The target is a putative lipoprotein from Magnetospirillum, with the sequence: MTRIASVVLFAILAACAPRPEAEPVVVELVFGLSTGRGGDVAAGNWESFLNDVLVRKSPGFTVMDCQGGWMSDGAVVRERCKYVIVMTDRAGLPALAEAVNAYRRRFDQDSVLWMERPCPPDQCRFETGPVLP

The starting binder is an antibody Fv, with the sequence: VH: DVQLQESGPSLVKPSQTLSLTCSVTGDSITSNGWSWIRKFPGNRLEYMGYVSRDGFTFYNPSLKSRISITRDTSKNQYYLDLNSVTTEDTATYYCANGKLVYWGQGTLVTVSA VL: DIVLTQSPATLSVTPGNSVSLSCRASQSVDKRLHWYQQKSHESPRLLIKFASVRLSGIPSRFSGSGSGTDFTLSINSVETEDFGMYFCQQTSGELVTFGGGTKLEIK

A model of the two together, with the target as the first chain:
Amino acid sequence: MTRIASVVLFAILAACAPRPEAEPVVVELVFGLSTGRGGDVAAGNWESFLNDVLVRKSPGFTVMDCQGGWMSDGAVVRERCKYVIVMTDRAGLPALAEAVNAYRRRFDQDSVLWMERPCPPDQCRFETGPVLP
Amino acid sequence: DVQLQESGPSLVKPSQTLSLTCSVTGDSITSNGWSWIRKFPGNRLEYMGYVSRDGFTFYNPSLKSRISITRDTSKNQYYLDLNSVTTEDTATYYCANGKLVYWGQGTLVTVSA
Amino acid sequence: DIVLTQSPATLSVTPGNSVSLSCRASQSVDKRLHWYQQKSHESPRLLIKFASVRLSGIPSRFSGSGSGTDFTLSINSVETEDFGMYFCQQTSGELVTFGGGTKLEIK
């Protein structure tokens, strides 16, 4: 007499892929500095956002100055911006989203550009070995 | 529609604190940013500062040591405090939304001994 | 601070004629220049945003132009209800600033 093998069902469940939150994710953010209601975000207020919010919600970041443009009620409006690169993982994305939402509320922004790029670990890393000739 | 109304004293003595209230109806105070502006005799307008949806403030640097803008979300009101006033602070004071589209009627505050 | 210089300080006009009001910025404000009207005993009223965009309900006789440092508010065929103060305002700098105003009065 042959018994039905429950091992097939257990093997299928045991063969589930690792959680994707461990893979590196590069997030590129564009923060507009126009407030839409008044003047630009002051340099001190940007620094406070970095030091009080973004530092606490990311493993690290790089910031560059930029300039963008958008359509508002039939006019092209130019805006200074901050371009921010964060290397994180899937588990870190909710905290980064909280930082973006804090920026939007603090400076009354309609949106922040969010671009995600998955990155293989062998292509996104901090180089820590000796500097070679 | 959003409506704003200033209230507070019309006469303040030098060295005292000028305190004004803006009452907002037709919108929640936490859904927008809100500003204070004043107009001096002679029609010069000055932006004084604002408070954001998240309660974050920006102040005109010329007023930074003397100005405070605060909110009471339960009363749907926001406030201006201007410390150590002089006769040069005599002006009509306006509250307004962040885009400066909706303005209160303005209240004249005279600083006089 | 970005200084906005309005000229002329006073403009006398007969109703039916057209006028132009000037606003010059001390540095480029791109198109982030806005125009307000304030009549006696009233609050400022936003007419034009971003140099040239009329707000809903503003008569078509009002138009704005300019970019950078030089801006113009034009009123074609001035009506008696148009008399009052006109202010330009910029939102390009960290501090919002206003021009000194132009008084439009009956000739």

The site comprises a glycine-rich target loop from S34 to A42, a largely strand-formed segment from W70 to R80, and a patch formed by helical N45, R105, R106 and F107 with neighbouring D108. Binder residues carry the prefix H: (heavy) or L: (light), target residues carry none, and numbering is sequential along each chain. All structures and outcomes below are computed rather than measured, and real binding may differ.

## Trial 1

Once H:G98->R and L:E94->D are introduced, binding is expected to fall sharply relative to the starting design. H:G98 originally lies at the edge of R37 and G38, while L:E94 rests against A42 and hydrogen-bonds to the A43 backbone. The variant cannot be placed reliably, so repulsion from R37 and aspartate's shorter reach remain conjectures.

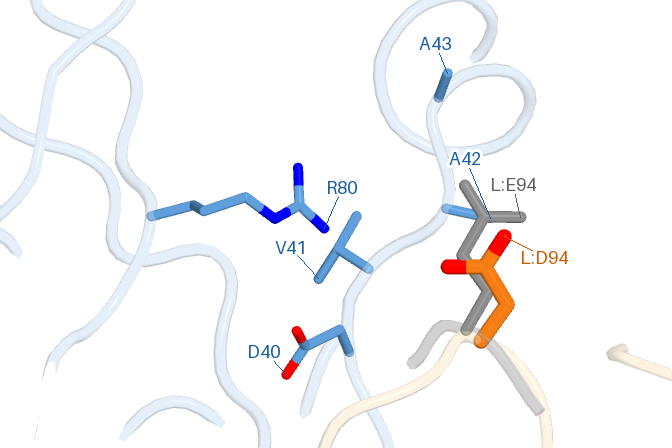
L:E94->D is shown near A42 and A43, with the old side chain gray, the new one orange and target residues blue. Here and below, any dashes link polar atoms that lie close in one sampled model; the discussion ignores those that don't recur across predictions.

## Trial 2

Predicted binding after H:F56->R and L:S92->Y is weaker. H:F56 lies against N45, R106 and F107, whereas arginine retains only R106, probably at the cost of charge repulsion. L:Y92 merely grazes D40 and R80.

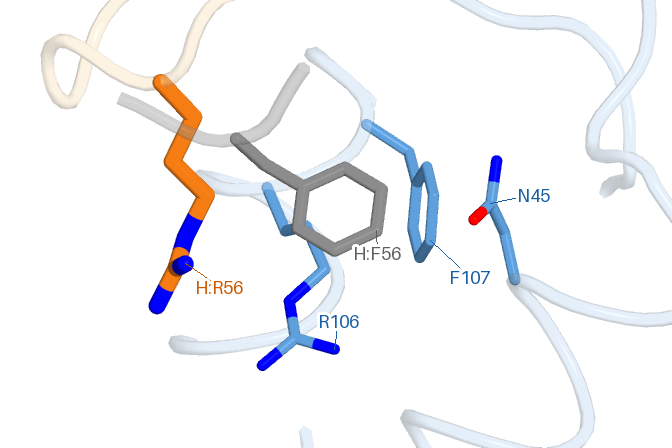
H:F56->R is shown with target N45, R106 and F107.

## Trial 3

The L:V96->T variant is predicted to bind about as well as the starting design, which remains the current lead. Threonine, similar in shape but polar, gives up valine's contact with G38 at no evident cost.

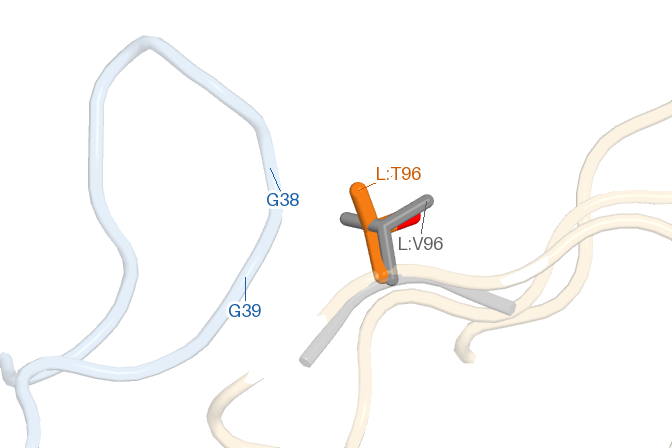
L:V96->T is shown with target G38 and G39.

## Trial 4

For H:S52->P, H:R53->S and H:F58->I, the prediction is a loss of binding. Beforehand, H:S52 hydrogen-bonds to the R106 backbone, H:R53 forms a salt bridge with D108, and H:F58 contacts A42. The variant has no dependable placement, and the cost cannot be assigned to any one mutation.

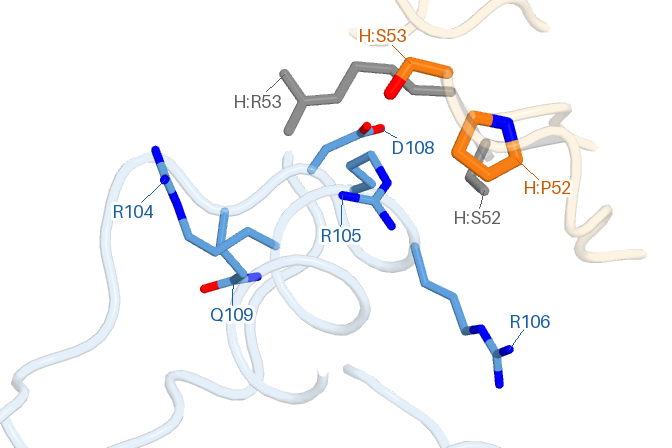
H:S52->P and H:R53->S are shown with target R104, R106 and D108.

## Trial 5

L:K49->E with L:S92->W brings a predicted affinity gain, and the variant becomes the current lead. Where serine only brushes D40, L:W92 lies against R80 and bonds to it through its own backbone. L:D30 also gains a salt bridge with R78, while framework position L:49 loses one with D73. An indole against arginine is plausibly favourable, although this trial does not separate the mutations.

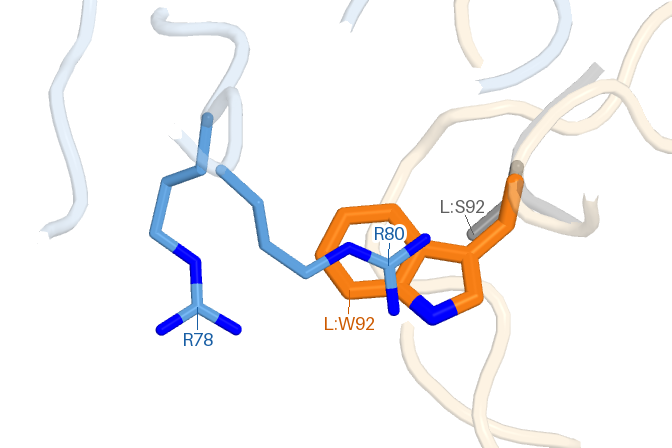
L:S92->W is shown with target R78 and R80.

## Trial 6

With L:E49->K and L:W92->G in place, binding is expected to decrease relative to the current lead. Lysine restores the D73 salt bridge, but glycine forfeits both interactions with R80. The bridge apparently cannot compensate for the missing tryptophan.

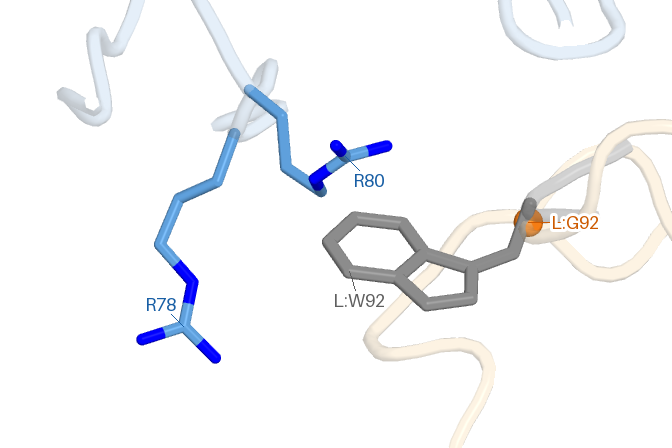
L:W92->G is shown with target R78 and R80.

## Trial 7

Modelled binding after L:D30->V is essentially unchanged, and aspartate is retained. Valine loses the salt bridge but still rests against R78, while L:W92 gains contact with E79. Charge at L:30 therefore seems dispensable here.

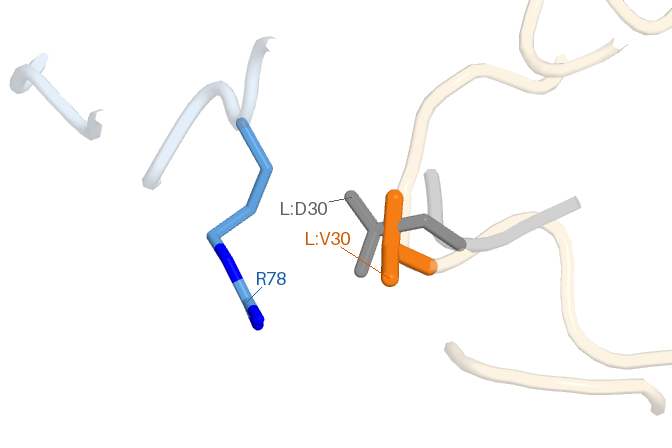
L:D30->V is shown with target R78.

## Trial 8

The L:W92->D variant is predicted to bind far worse. Aspartate keeps the backbone hydrogen bond to R80 and adds a salt bridge, but lacks tryptophan's packing. This single mutation suggests that broad contact with R80 matters more than complementary charge, perhaps because a carboxylate is costly to desolvate.

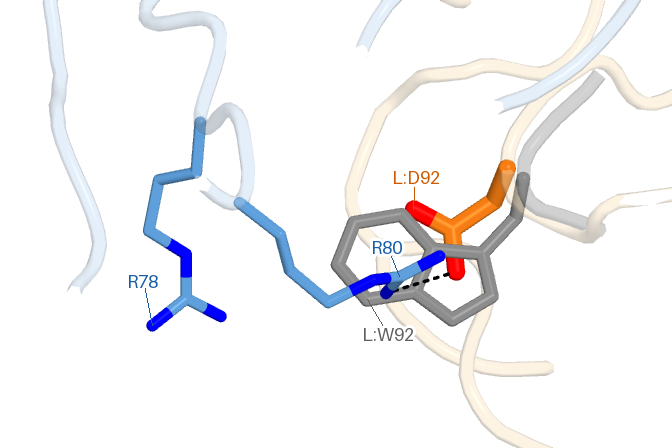
L:W92->D is shown with target R78 and R80.

## Trial 9

For H:R53->S, L:F50->L and L:W92->Y, the computed result is a loss of binding. H:S53 still hydrogen-bonds to D108 but cannot form arginine's salt bridge, and L:L50 preserves contact with V77. L:Y92 scarcely reaches R80, hinting that a smaller aromatic ring cannot replace the indole.

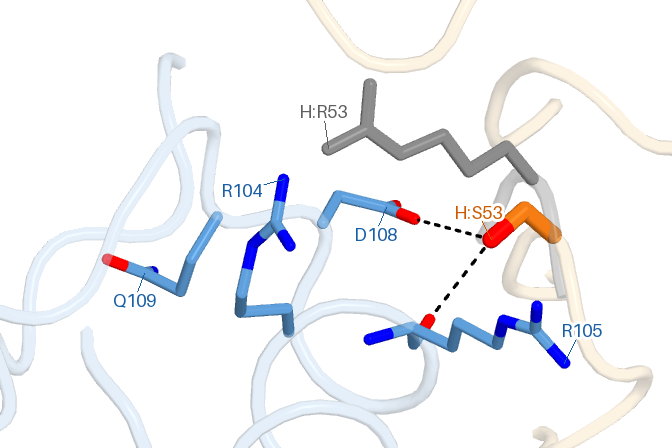
H:R53->S is shown with target R105, D108 and Q109.

## Trial 10

H:F58->W has little predicted effect on affinity and is not adopted. In the current lead, phenylalanine only skims N45, and tryptophan is similarly marginal to A42 and N45. The larger ring apparently finds little extra surface.

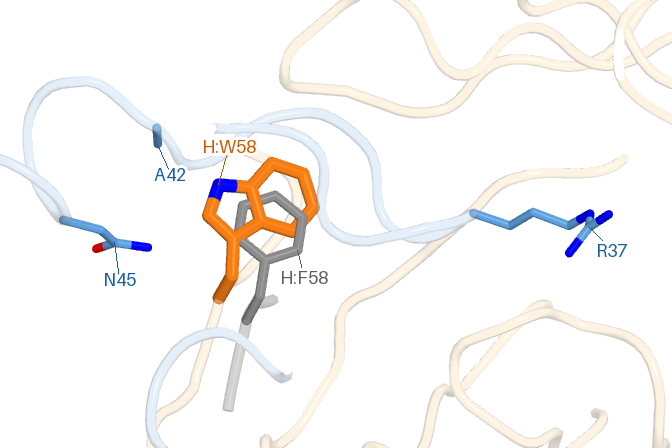
H:F58->W is shown with target R37, A42 and N45.

## Trial 11

Once H:Y50->I is introduced, binding is expected to decrease greatly. Tyrosine hydrogen-bonds to D108 in the current lead, whereas the variant yields no reliable complex. The shorter, branched isoleucine lacks both ring and hydroxyl, and either loss could matter.

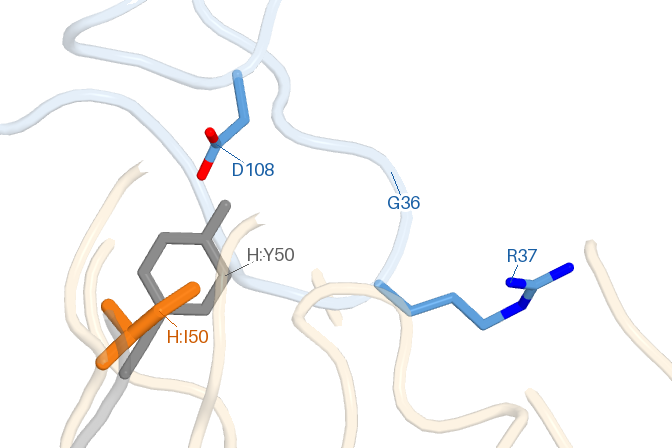
H:Y50->I is shown with target G36, R37 and D108.

## Trial 12

Predicted binding after H:Y50->W, H:G98->Q and L:V53->T is stronger, and all three enter the current lead. H:W50 exchanges the D108 hydrogen bond for contact with F107, a natural aromatic partner. H:Q98 extends glycine's faint contacts to T35 and D108, and L:T53 adds a hydrogen bond to D73 that valine's side chain cannot make. Meanwhile, H:K99 gains a salt bridge with D108 as H:R53 loosens its hold there. The benefit cannot be credited to one mutation.

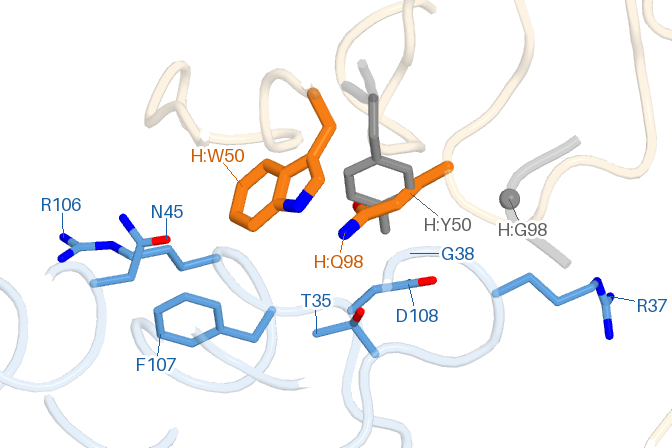
H:Y50->W and H:G98->Q are shown with target T35, R37, F107 and D108.

## Trial 13

The variant carrying L:T91->N and L:W92->Q is predicted to bind much worse. L:N91 keeps contact with R37 and adds hydrogen bonds to the G36 and G38 backbones. However, L:Q92 loses tryptophan's contacts with R78 and R80, and L:D30 also loses contacts with R78. As in trial 8, removing the indole is a likely cause.

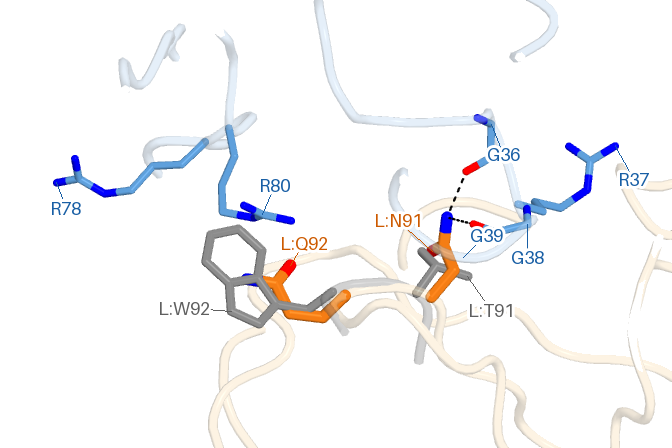
L:T91->N and L:W92->Q are shown with target G36, R37, G38, R78 and R80.

## Trial 14

For L:V96->T, the prediction is now a gain in binding, and the mutation joins the current lead. Threonine keeps valine's contact with G38, which H:Y47 now shares, and H:Q98 forms a backbone-to-backbone hydrogen bond with R37, although H:R53 loses its D108 salt bridge. The same mutation is neutral in trial 3, so its value appears to depend on the intervening changes, perhaps through a closer fit around the target loop.

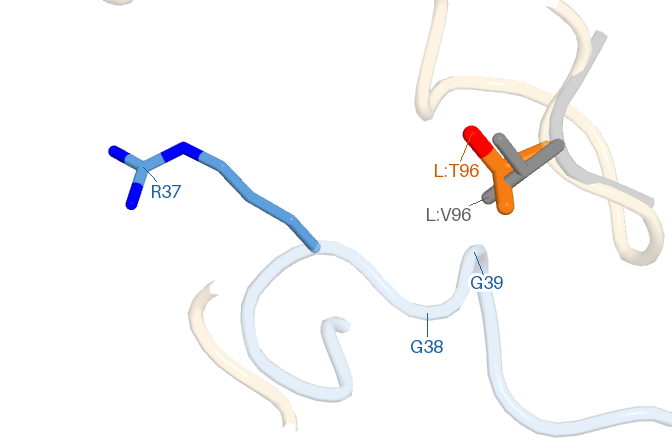
L:V96->T is shown with target R37, G38 and G39.

## Trial 15

H:W50->F with L:F50->M brings a predicted affinity loss. The smaller H:F50 leaves F107 and only grazes R106, while L:M50 keeps V77 but loses W70. Each mutation removes an aromatic pairing, and either could contribute. The backbone bonds from H:T57 to N45 and H:Q98 to R37 also disappear.

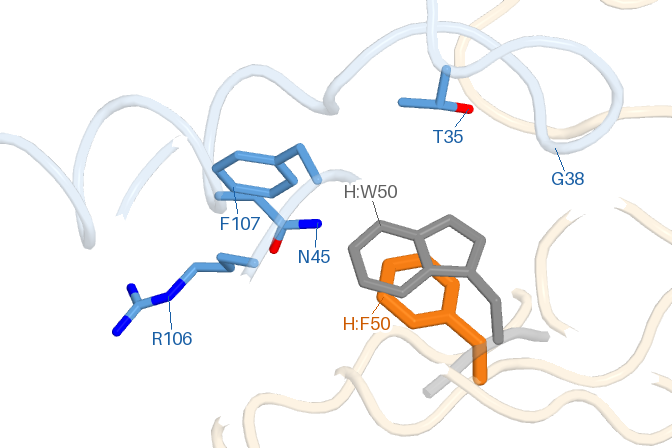
H:W50->F is shown with target N45, R106 and F107.

## Trial 16

With H:V101->Q, L:F50->Q and L:S52->D in place, binding is expected to decrease. None of the new residues keeps a stable target contact. H:V101 is only peripheral to R37, as L:S52 is to S72 and D73, so losing the L:F50 ring against W70 and V77 is the likeliest explanation, though it is not isolated.

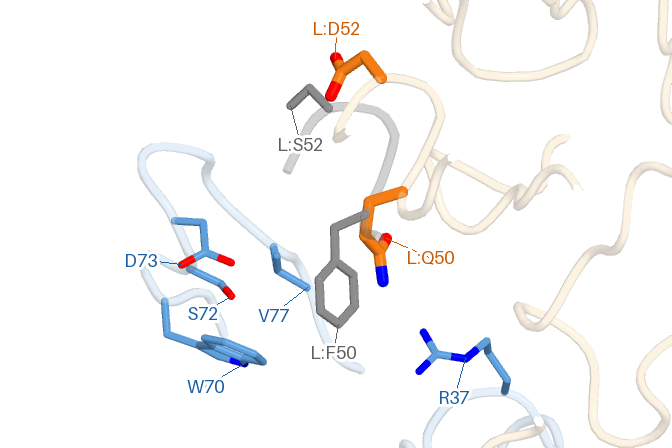
L:F50->Q and L:S52->D are shown with target W70, S72, D73 and V77.

## The resulting design

The best design, from trial 14, carries H:Y50->W, H:G98->Q, L:K49->E, L:V53->T, L:S92->W and L:V96->T, and is predicted to bind far better than the starting antibody through a confidently modelled interface. Its sequence is: VH: DVQLQESGPSLVKPSQTLSLTCSVTGDSITSNGWSWIRKFPGNRLEYMGWVSRDGFTFYNPSLKSRISITRDTSKNQYYLDLNSVTTEDTATYYCANQKLVYWGQGTLVTVSA VL: DIVLTQSPATLSVTPGNSVSLSCRASQSVDKRLHWYQQKSHESPRLLIEFASTRLSGIPSRFSGSGSGTDFTLSINSVETEDFGMYFCQQTWGELTTFGGGTKLEIK

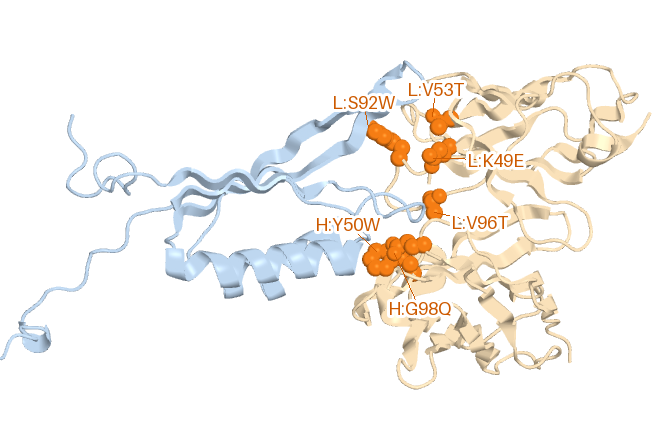
The final complex is shown with the target pale blue, the binder pale orange and the mutated side chains as orange spheres.

The predictions favour large aromatic side chains at three positions: tryptophan at L:92 against R78 and R80, tryptophan at H:50 against F107, and phenylalanine at L:50 against W70 and V77. The evidence is clearest for L:92 and weakest for L:50, which is never mutated alone. Around R37 and G38, they favour neutral polar or acidic partners, with H:Q98 bonding to the loop backbone, L:T96 meeting G38, and L:E49 forming a salt bridge with R37 in the final model.

L:30 tolerates valine, and H:58 tryptophan. The predictions disfavour smaller residues at L:92, even those offering a salt bridge, and isoleucine at H:50. More tentatively, they also argue against new arginines at H:56 or H:98, beside the target's own R106 and R37.